Nanobody design against a Bradyrhizobium phage tail assembly protein

A phenylalanine on a loop stands out at this site on the target, a phage tail assembly protein from Bradyrhizobium. The starting nanobody surrounds its ring with hydrophobic side chains from the framework and all three binding loops, CDR1 to CDR3.

Target sequence: MADGENLNGTAAEPKPAAAPDDKIRITLDKQVVAHGEKISELVFREPTGADIEAAGVPATIDFSVDPPRIAFNQREMSAMMVQLAGVPPSTIKNLSSQDWINAAWRLSRFFVPRLTI

Starting nanobody: EVQLVESGGGLVQPGGSLTLSCAASGFTISSYIMAWYRQAPGKKRELVAGIFSNGDTIYMDSVKGRFTISRDNAKNSVYLQMNSLRAEDTAVYYCAAIKISFDPDEASKTYWGQGTLVTVSS

Nothing here is measured: the structures are predicted, and each effect comes from comparing computed interfaces. Residues are numbered sequentially along each chain, with no antibody numbering scheme. Every change is made to the current lead, initially the starting nanobody.

What happens if we change Thr110 to Lys in CDR3?

Prediction: The variant is expected to be a far weaker binder. Thr110 hydrogen-bonds to target Asp66, and although lysine offers that acid an opposite charge, no reliable complex emerges. The long side chain may lack room.

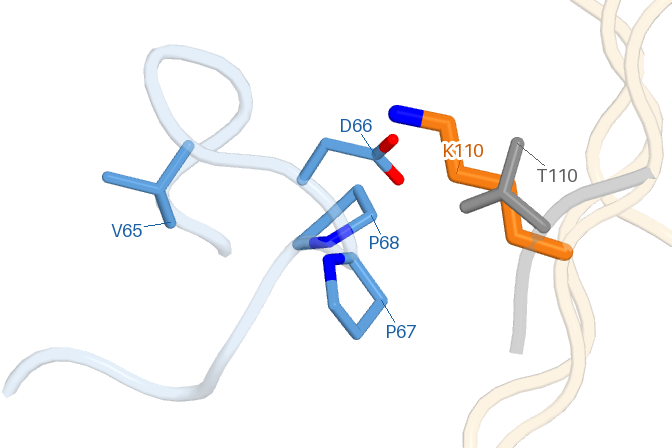
Thr110 to Lys, overlaid on the earlier pose near target Asp66 and Pro67, with the old side chain gray, the new one orange and target residues blue. Dashes in these pictures mark polar contacts in a single prediction; the text goes by what most predictions agree on, which may be fewer bonds.

What about Thr110 to Arg together with Ile98 to Met?

Prediction: Predicted affinity is much lower. In the lead, Ile98 of CDR3 rests against target Phe63 and Pro68. Both changes replace compact, branched residues with longer, flexible ones, which may fit this target loop poorly, but the variant's placement is uncertain.

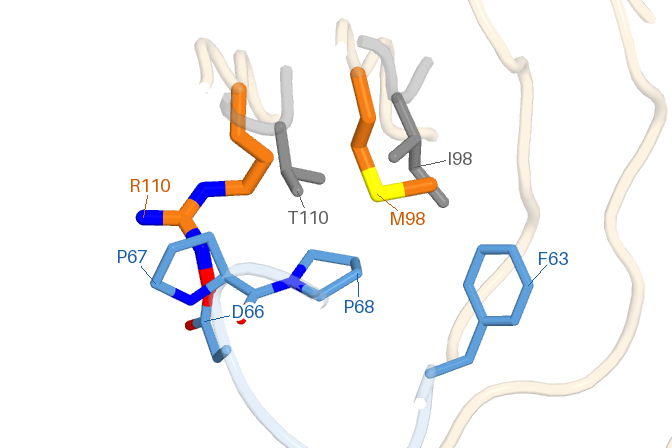
Thr110 to Arg and Ile98 to Met, with target Phe63, Asp66, Pro67 and Pro68.

Suppose we change Ser53 to Ile, and Ser101, Asp103 and Pro104 each to Trp?

Prediction: The calculation strongly disfavors this variant. Isoleucine cannot make the hydrogen bonds that Ser53, in CDR2, forms with the backbone of target Arg114 and Thr116. The other replaced residues lie by target Trp105, where large rings could crowd, though no dependable structure shows it.

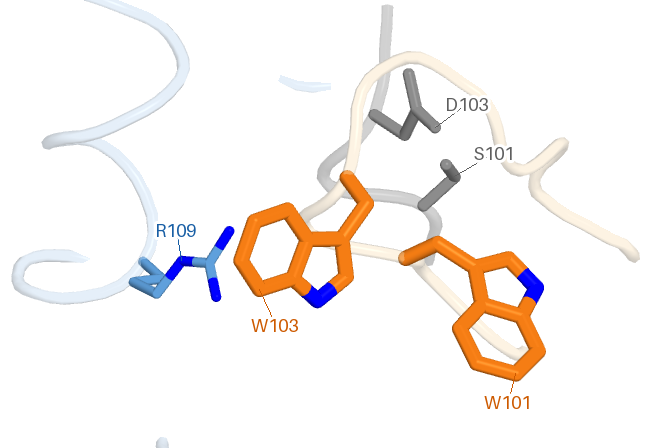
Asp103 to Trp and Ser101 to Trp, overlaid on the earlier pose, with target Arg109.

How do Ser31 to Asn, Ile33 to Val, Ile100 to Phe and Thr110 to Pro fare together?

Prediction: They are predicted to be highly deleterious. In the lead, Ser31 meets target Thr116, Ile33 meets target Phe63 and Leu115, and Ile100 sits among target Ile61, Pro68, Ile70 and Leu115. Reshaping this hydrophobic core may spoil the fit, and proline also constrains the backbone. Without a trustworthy pose, the cause stays open.

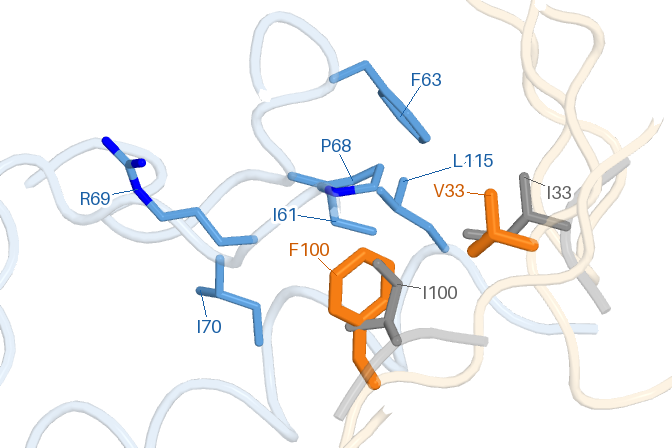
Ile100 to Phe and Ile33 to Val, with target Ile61, Phe63, Ile70 and Leu115.

And if Ile33 to Val and Ile100 to Phe come with Ser53 to Glu and Pro104 to Ala?

Prediction: This variant is predicted to bind more weakly. Phe100 still reaches the hydrophobic patch but leaves target Leu115, and the shorter Val33 makes no lasting contact. Glu53 leans on target Arg114 without serine's hydrogen bonds, while Ala104 only grazes target Trp105. Binder Ser108 also releases target Pro67 and Pro68, suggesting a widely loosened fit.

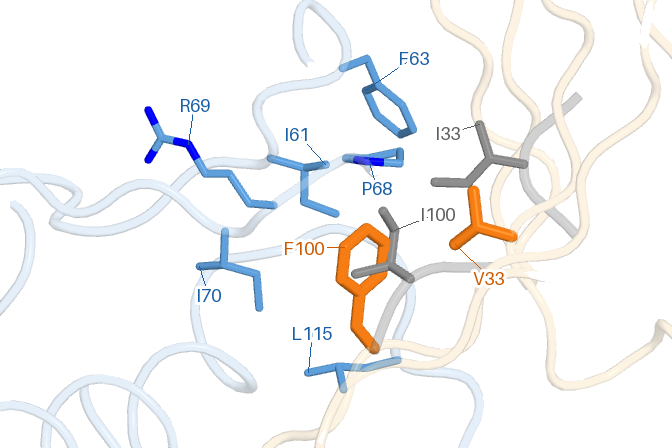
Ile100 to Phe and Ile33 to Val, with target Phe63, Pro68, Arg69 and Leu115.

What does Ile58 to His do alone?

Prediction: Predicted affinity is lower. Ile58, in CDR2, helps enclose target Phe63. The variant has no settled pose, but the more polar histidine is plausibly a poorer partner for that nonpolar ring.

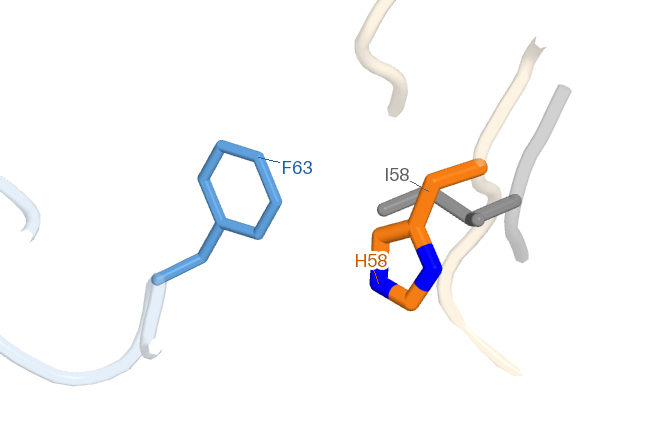
Ile58 to His, with target Phe63.

What follows from Phe52 to Val, Ser53 to Thr, Asp56 to Pro and Ser101 to Gln?

Prediction: A weaker binder is expected. Phe52 spans target Ile61, Phe63 and Pro113, an area valine is probably too small to cover. Asp56 and Ser101 make only glancing contacts, though proline could reshape CDR2. The new arrangement is too uncertain to separate these effects.

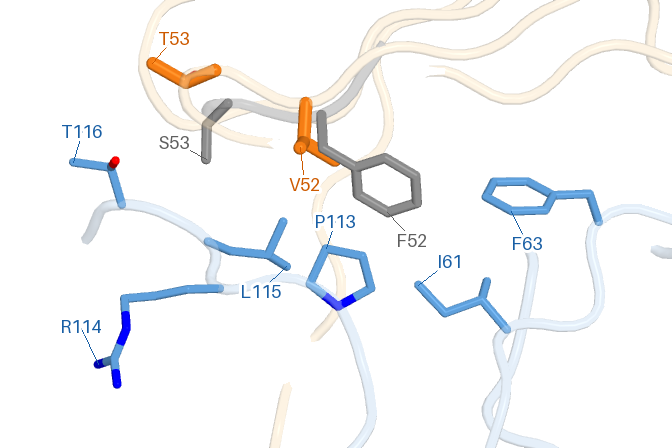
Phe52 to Val and Ser53 to Thr, overlaid on the earlier pose, with target Ile61, Phe63, Pro113 and Arg114.

What if we pair Ile58 to Met with Ile98 to Met?

Prediction: The pair is heavily disfavored by the calculation. Both isoleucines touch target Phe63, and with methionines the nanobody cannot be placed reliably. Since methionine is also hydrophobic, shape and rigidity seem to matter here.

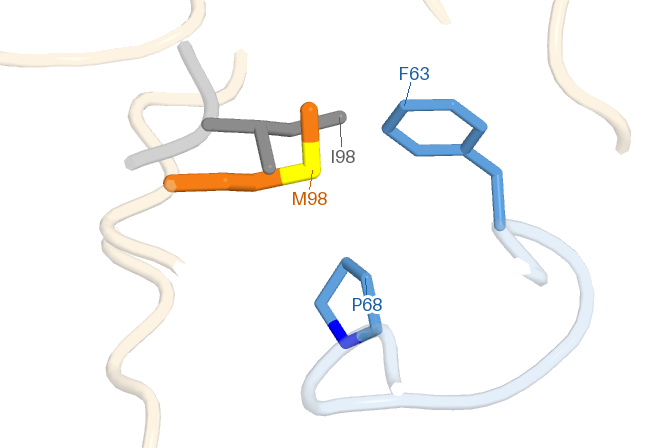
Ile98 to Met, with target Phe63 and Pro68.

How does the nanobody take Pro104 to Met with Lys109 to Val?

Prediction: It is predicted to bind far more weakly. Pro104 lies against target Trp105, while Lys109 just brushes target Pro67. Proline may both suit the aromatic face and hold CDR3 in shape, but there is no firm structure to confirm this.

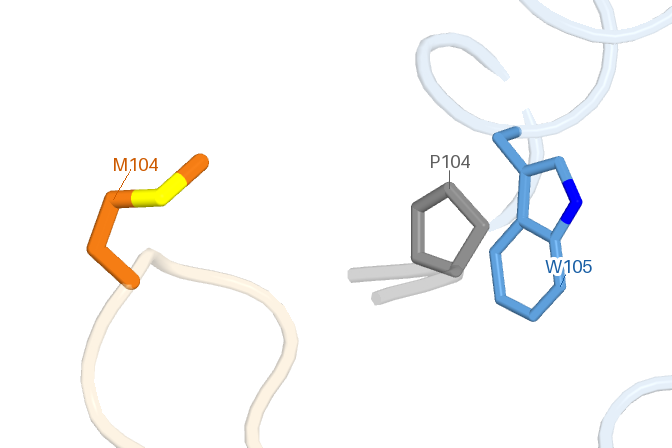
Pro104 to Met, overlaid on the earlier pose, with target Trp105.

What would you expect from Ile33 to Phe and Ser108 to Tyr?

Prediction: Predicted affinity falls sharply. Binder Ser108 touches target Pro67 and hydrogen-bonds to the backbone of target Pro68, while Ile33, in CDR1, adjoins target Phe63. Rings may be too bulky at either place, although the variant's contacts are unresolved.

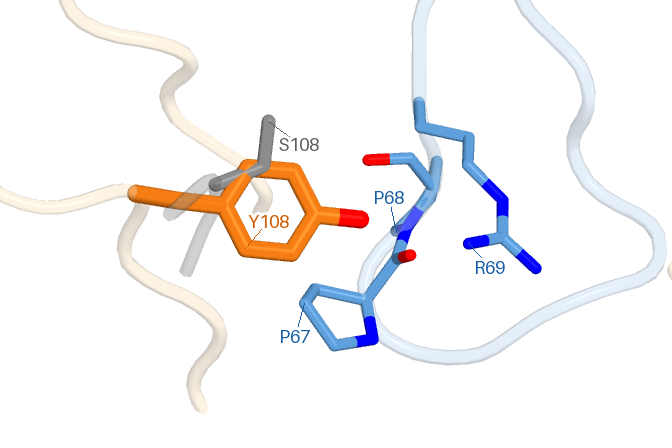
Ser108 to Tyr, overlaid on the earlier pose, with target Pro67, Pro68 and Arg69.

And from Ile33 to Trp, Ser53 to Asn, Lys99 to Gln and Pro104 to Leu?

Prediction: The set is predicted to be strongly deleterious. Lys99 has no stable contact to lose, but the other changes alter the partners of target Phe63, Arg114 and Trp105. No credible pose results, and crowding by Trp33 is only one possible cause.

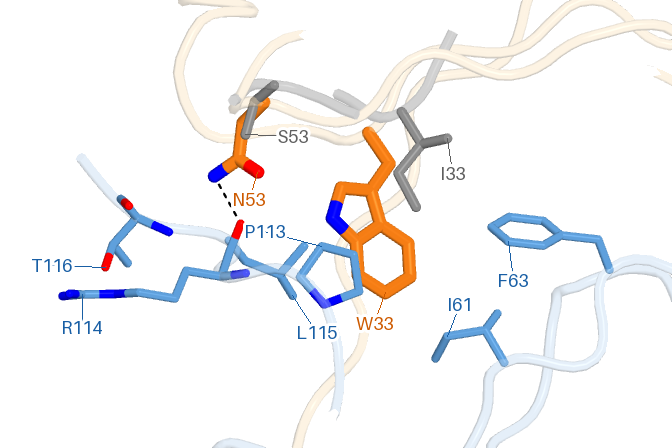
Ile33 to Trp and Ser53 to Asn, with target Phe63, Arg114, Leu115 and Thr116.

What comes of Ser53 to Gly, Asp103 to Ser, Glu106 to Tyr and Lys109 to Arg?

Prediction: This variant is expected to be a stronger binder, and it becomes the current lead. The nanobody shifts, and where Glu106 had no regular partner, Tyr106 lies against target Asn6, Glu13 and Pro14. Asp103 only skimmed target Trp105, whereas the Ser103 backbone hydrogen-bonds to target Glu13. Removing negative charges may ease the approach to that glutamate.

In CDR2, Gly53 trades serine's hydrogen bonds for a backbone-to-backbone bond with target Leu115, and Asn54 gains a similar one with target Arg114. Arg109 remains marginal. No single change can be given the credit.

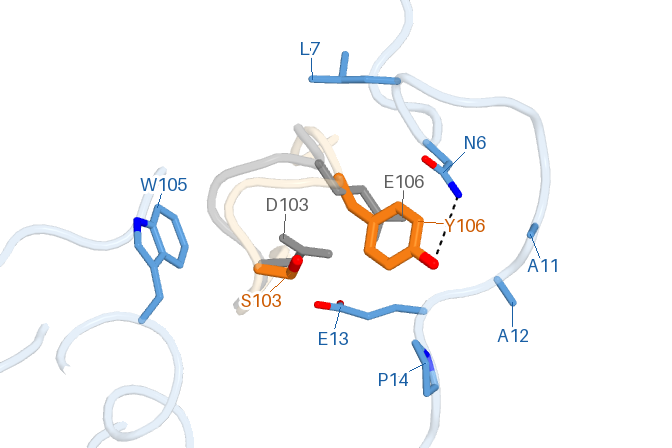
Glu106 to Tyr and Asp103 to Ser, with the old binder overlaid on the new pose, near target Asn6, Glu13, Pro14 and Trp105.

From here, what do Gly53 to Thr, Ile58 to Phe, Ser103 to Glu and Tyr106 to Glu do?

Prediction: They are disfavored by the calculation. The pose moves again. Thr53 bonds to the target backbone as serine once did, and Phe58 keeps contact with target Phe63, but Asn54 loses its backbone bond. Both new glutamates let go of target Glu13, consistent with repulsion between like charges.

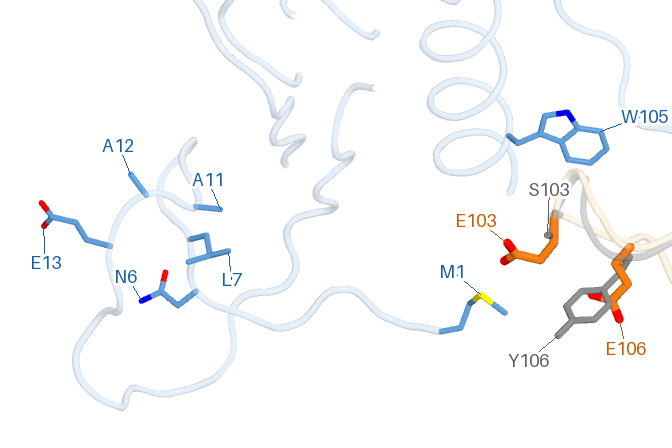
Tyr106 to Glu and Ser103 to Glu, with target Asn6, Glu13 and Trp105.

What about Tyr32 to Leu in CDR1?

Prediction: The change is predicted to be neutral and is not kept. Tyr32 scarcely reaches target Leu115, whereas Leu32 joins binder Phe27 and Tyr111 around target Leu7. Ser101 gains a hydrogen bond to target Glu13, but Gly53 loses its own to target Leu115, so gains and losses may cancel.

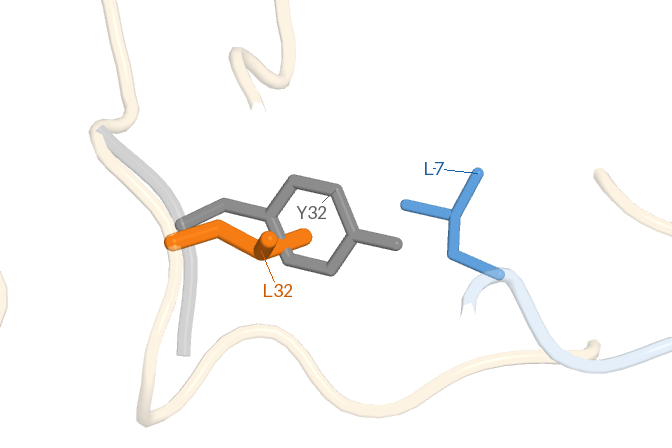
Tyr32 to Leu, with target Leu7.

Suppose we combine Asn54 to Ser with Lys99 to Tyr?

Prediction: The variant is predicted to bind more tightly and takes over as the current lead. Ser54 keeps asparagine's contacts with target Arg114 and adds a side-chain hydrogen bond to its backbone. Unlike the lysine, Tyr99 touches and hydrogen-bonds to target Glu13, and Ser101 bonds there too. These hydroxyl contacts apparently outweigh the loss of the Gly53 bond and of Phe52's contact with target Phe63.

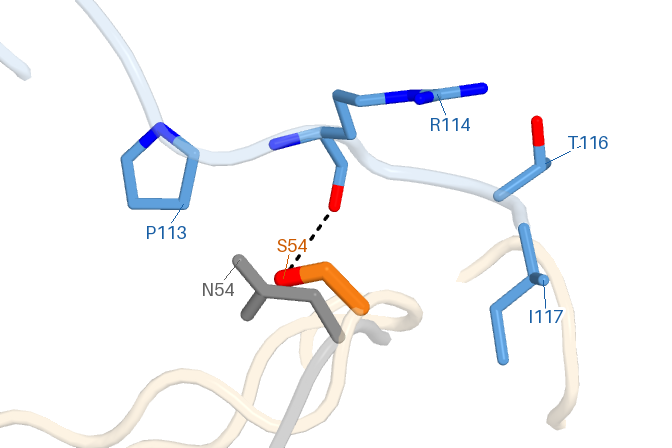
Asn54 to Ser, with target Pro113, Arg114 and Thr116.

How does Ser31 to Thr compare?

Prediction: Predicted affinity is about the same, so serine stays. Threonine's extra methyl turns a faint contact with target Thr116 into a fuller one, which seems to count for little.

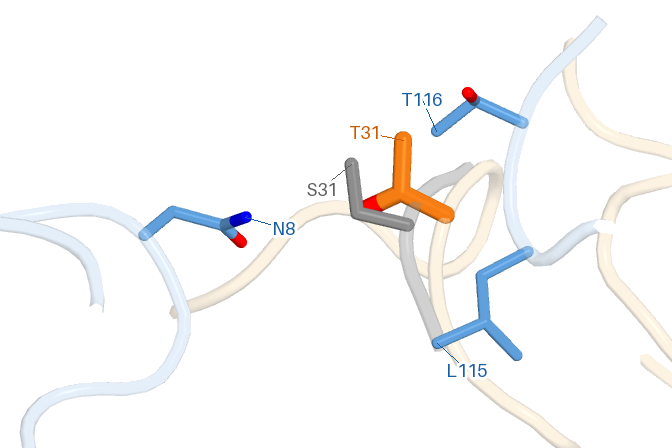
Ser31 to Thr, with target Asn8, Leu115 and Thr116.

What happens with Tyr99 to Arg, Phe102 to Val, Ser103 to Phe and Ala107 to Arg?

Prediction: A much weaker binder is expected. Phe102 nestles among target Ile70, Ser108, Arg109, Val112 and Leu115, and the smaller valine retains only Leu115. The other new residues find no consistent partner, and the nanobody moves. Positions 99, 102 and 103 all lose their bonds to target Glu13, which probably compounds the lost packing.

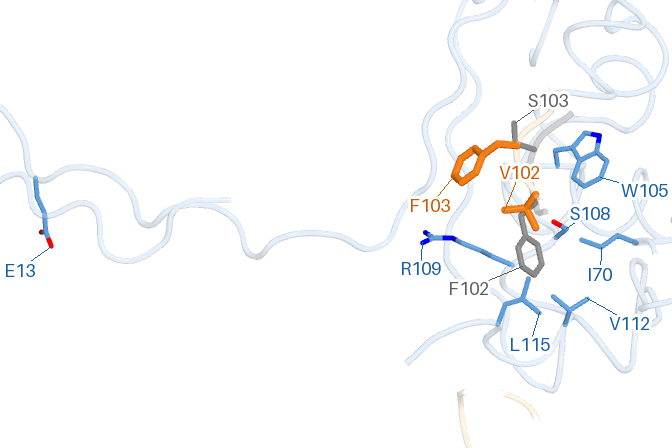
Phe102 to Val and Ser103 to Phe, with target Glu13, Ile70, Arg109, Val112 and Leu115.

What does Thr110 to Ala do?

Prediction: It is favored by the calculation and joins the current lead. Alanine gives up the hydrogen bond to target Asp66 and settles against target Pro67. Framework Tyr37 gains a bond to the backbone of target Phe63, though Tyr99 loses its packing against target Glu13. A small side chain may let the target loop seat better. That would fit the lysine result, and possibly those for arginine and proline, which came with other changes.

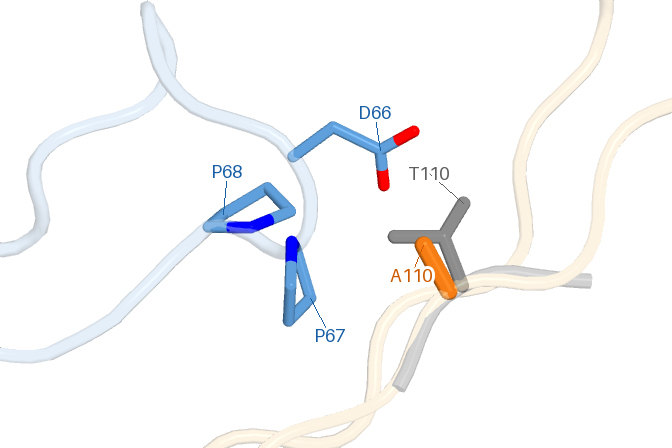
Thr110 to Ala, with target Asp66, Pro67 and Pro68.

What if we change Ile33 to Asn, Tyr99 to Lys, Ser101 to Tyr and Ser103 to Lys?

Prediction: Predicted affinity is far lower. Asparagine puts a polar group where Ile33 meets target Phe63 and Leu115, and the other replaced residues all hydrogen-bond to target Glu13. Either disturbance could be responsible, as the variant yields no dependable complex.

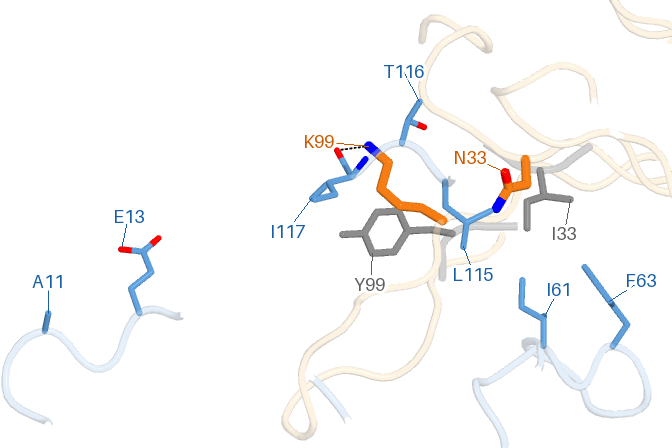
Tyr99 to Lys and Ile33 to Asn, with target Ala11, Glu13, Phe63 and Leu115.

The best design overall carries Ser53 to Gly, Asn54 to Ser, Lys99 to Tyr, Asp103 to Ser, Glu106 to Tyr, Lys109 to Arg and Thr110 to Ala. It is predicted to bind far more tightly than the start, and its interface is modelled with confidence.

Final nanobody: EVQLVESGGGLVQPGGSLTLSCAASGFTISSYIMAWYRQAPGKKRELVAGIFGSGDTIYMDSVKGRFTISRDNAKNSVYLQMNSLRAEDTAVYYCAAIYISFSPDYASRAYWGQGTLVTVSS

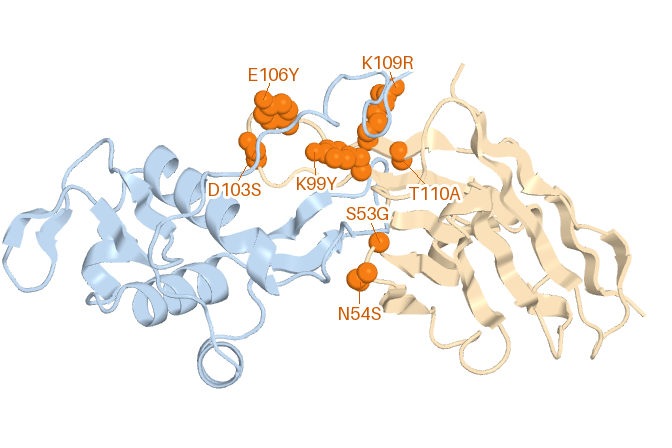
The whole final complex, with the target pale blue, the binder pale orange and side chains that differ from the start as orange spheres.

So what does this target want from a binder? The predictions favor a closely fitted hydrophobic core: binder Ile33, Leu47, Ile58 and Ile98 around target Phe63, binder Phe52, Ile100 and Phe102 across target Ile61, Ile70 and Leu115, and binder Pro104 against target Trp105.

Around that core, they favor uncharged partners for target Glu13, supplied by the hydroxyls of Tyr99 and Ser101, the CDR3 backbone and the ring of Tyr106. They also favor small residues at binder positions 53 and 54 beside target Arg114, and alanine at 110, with framework Arg45 and Trp112 engaging target Asp66.

They disfavor long, basic side chains at binder position 110 and histidine at 58. On the less certain evidence of combined changes, they also disfavor acids at 103 and 106, and core residues that are larger, smaller, more flexible or more polar than the originals.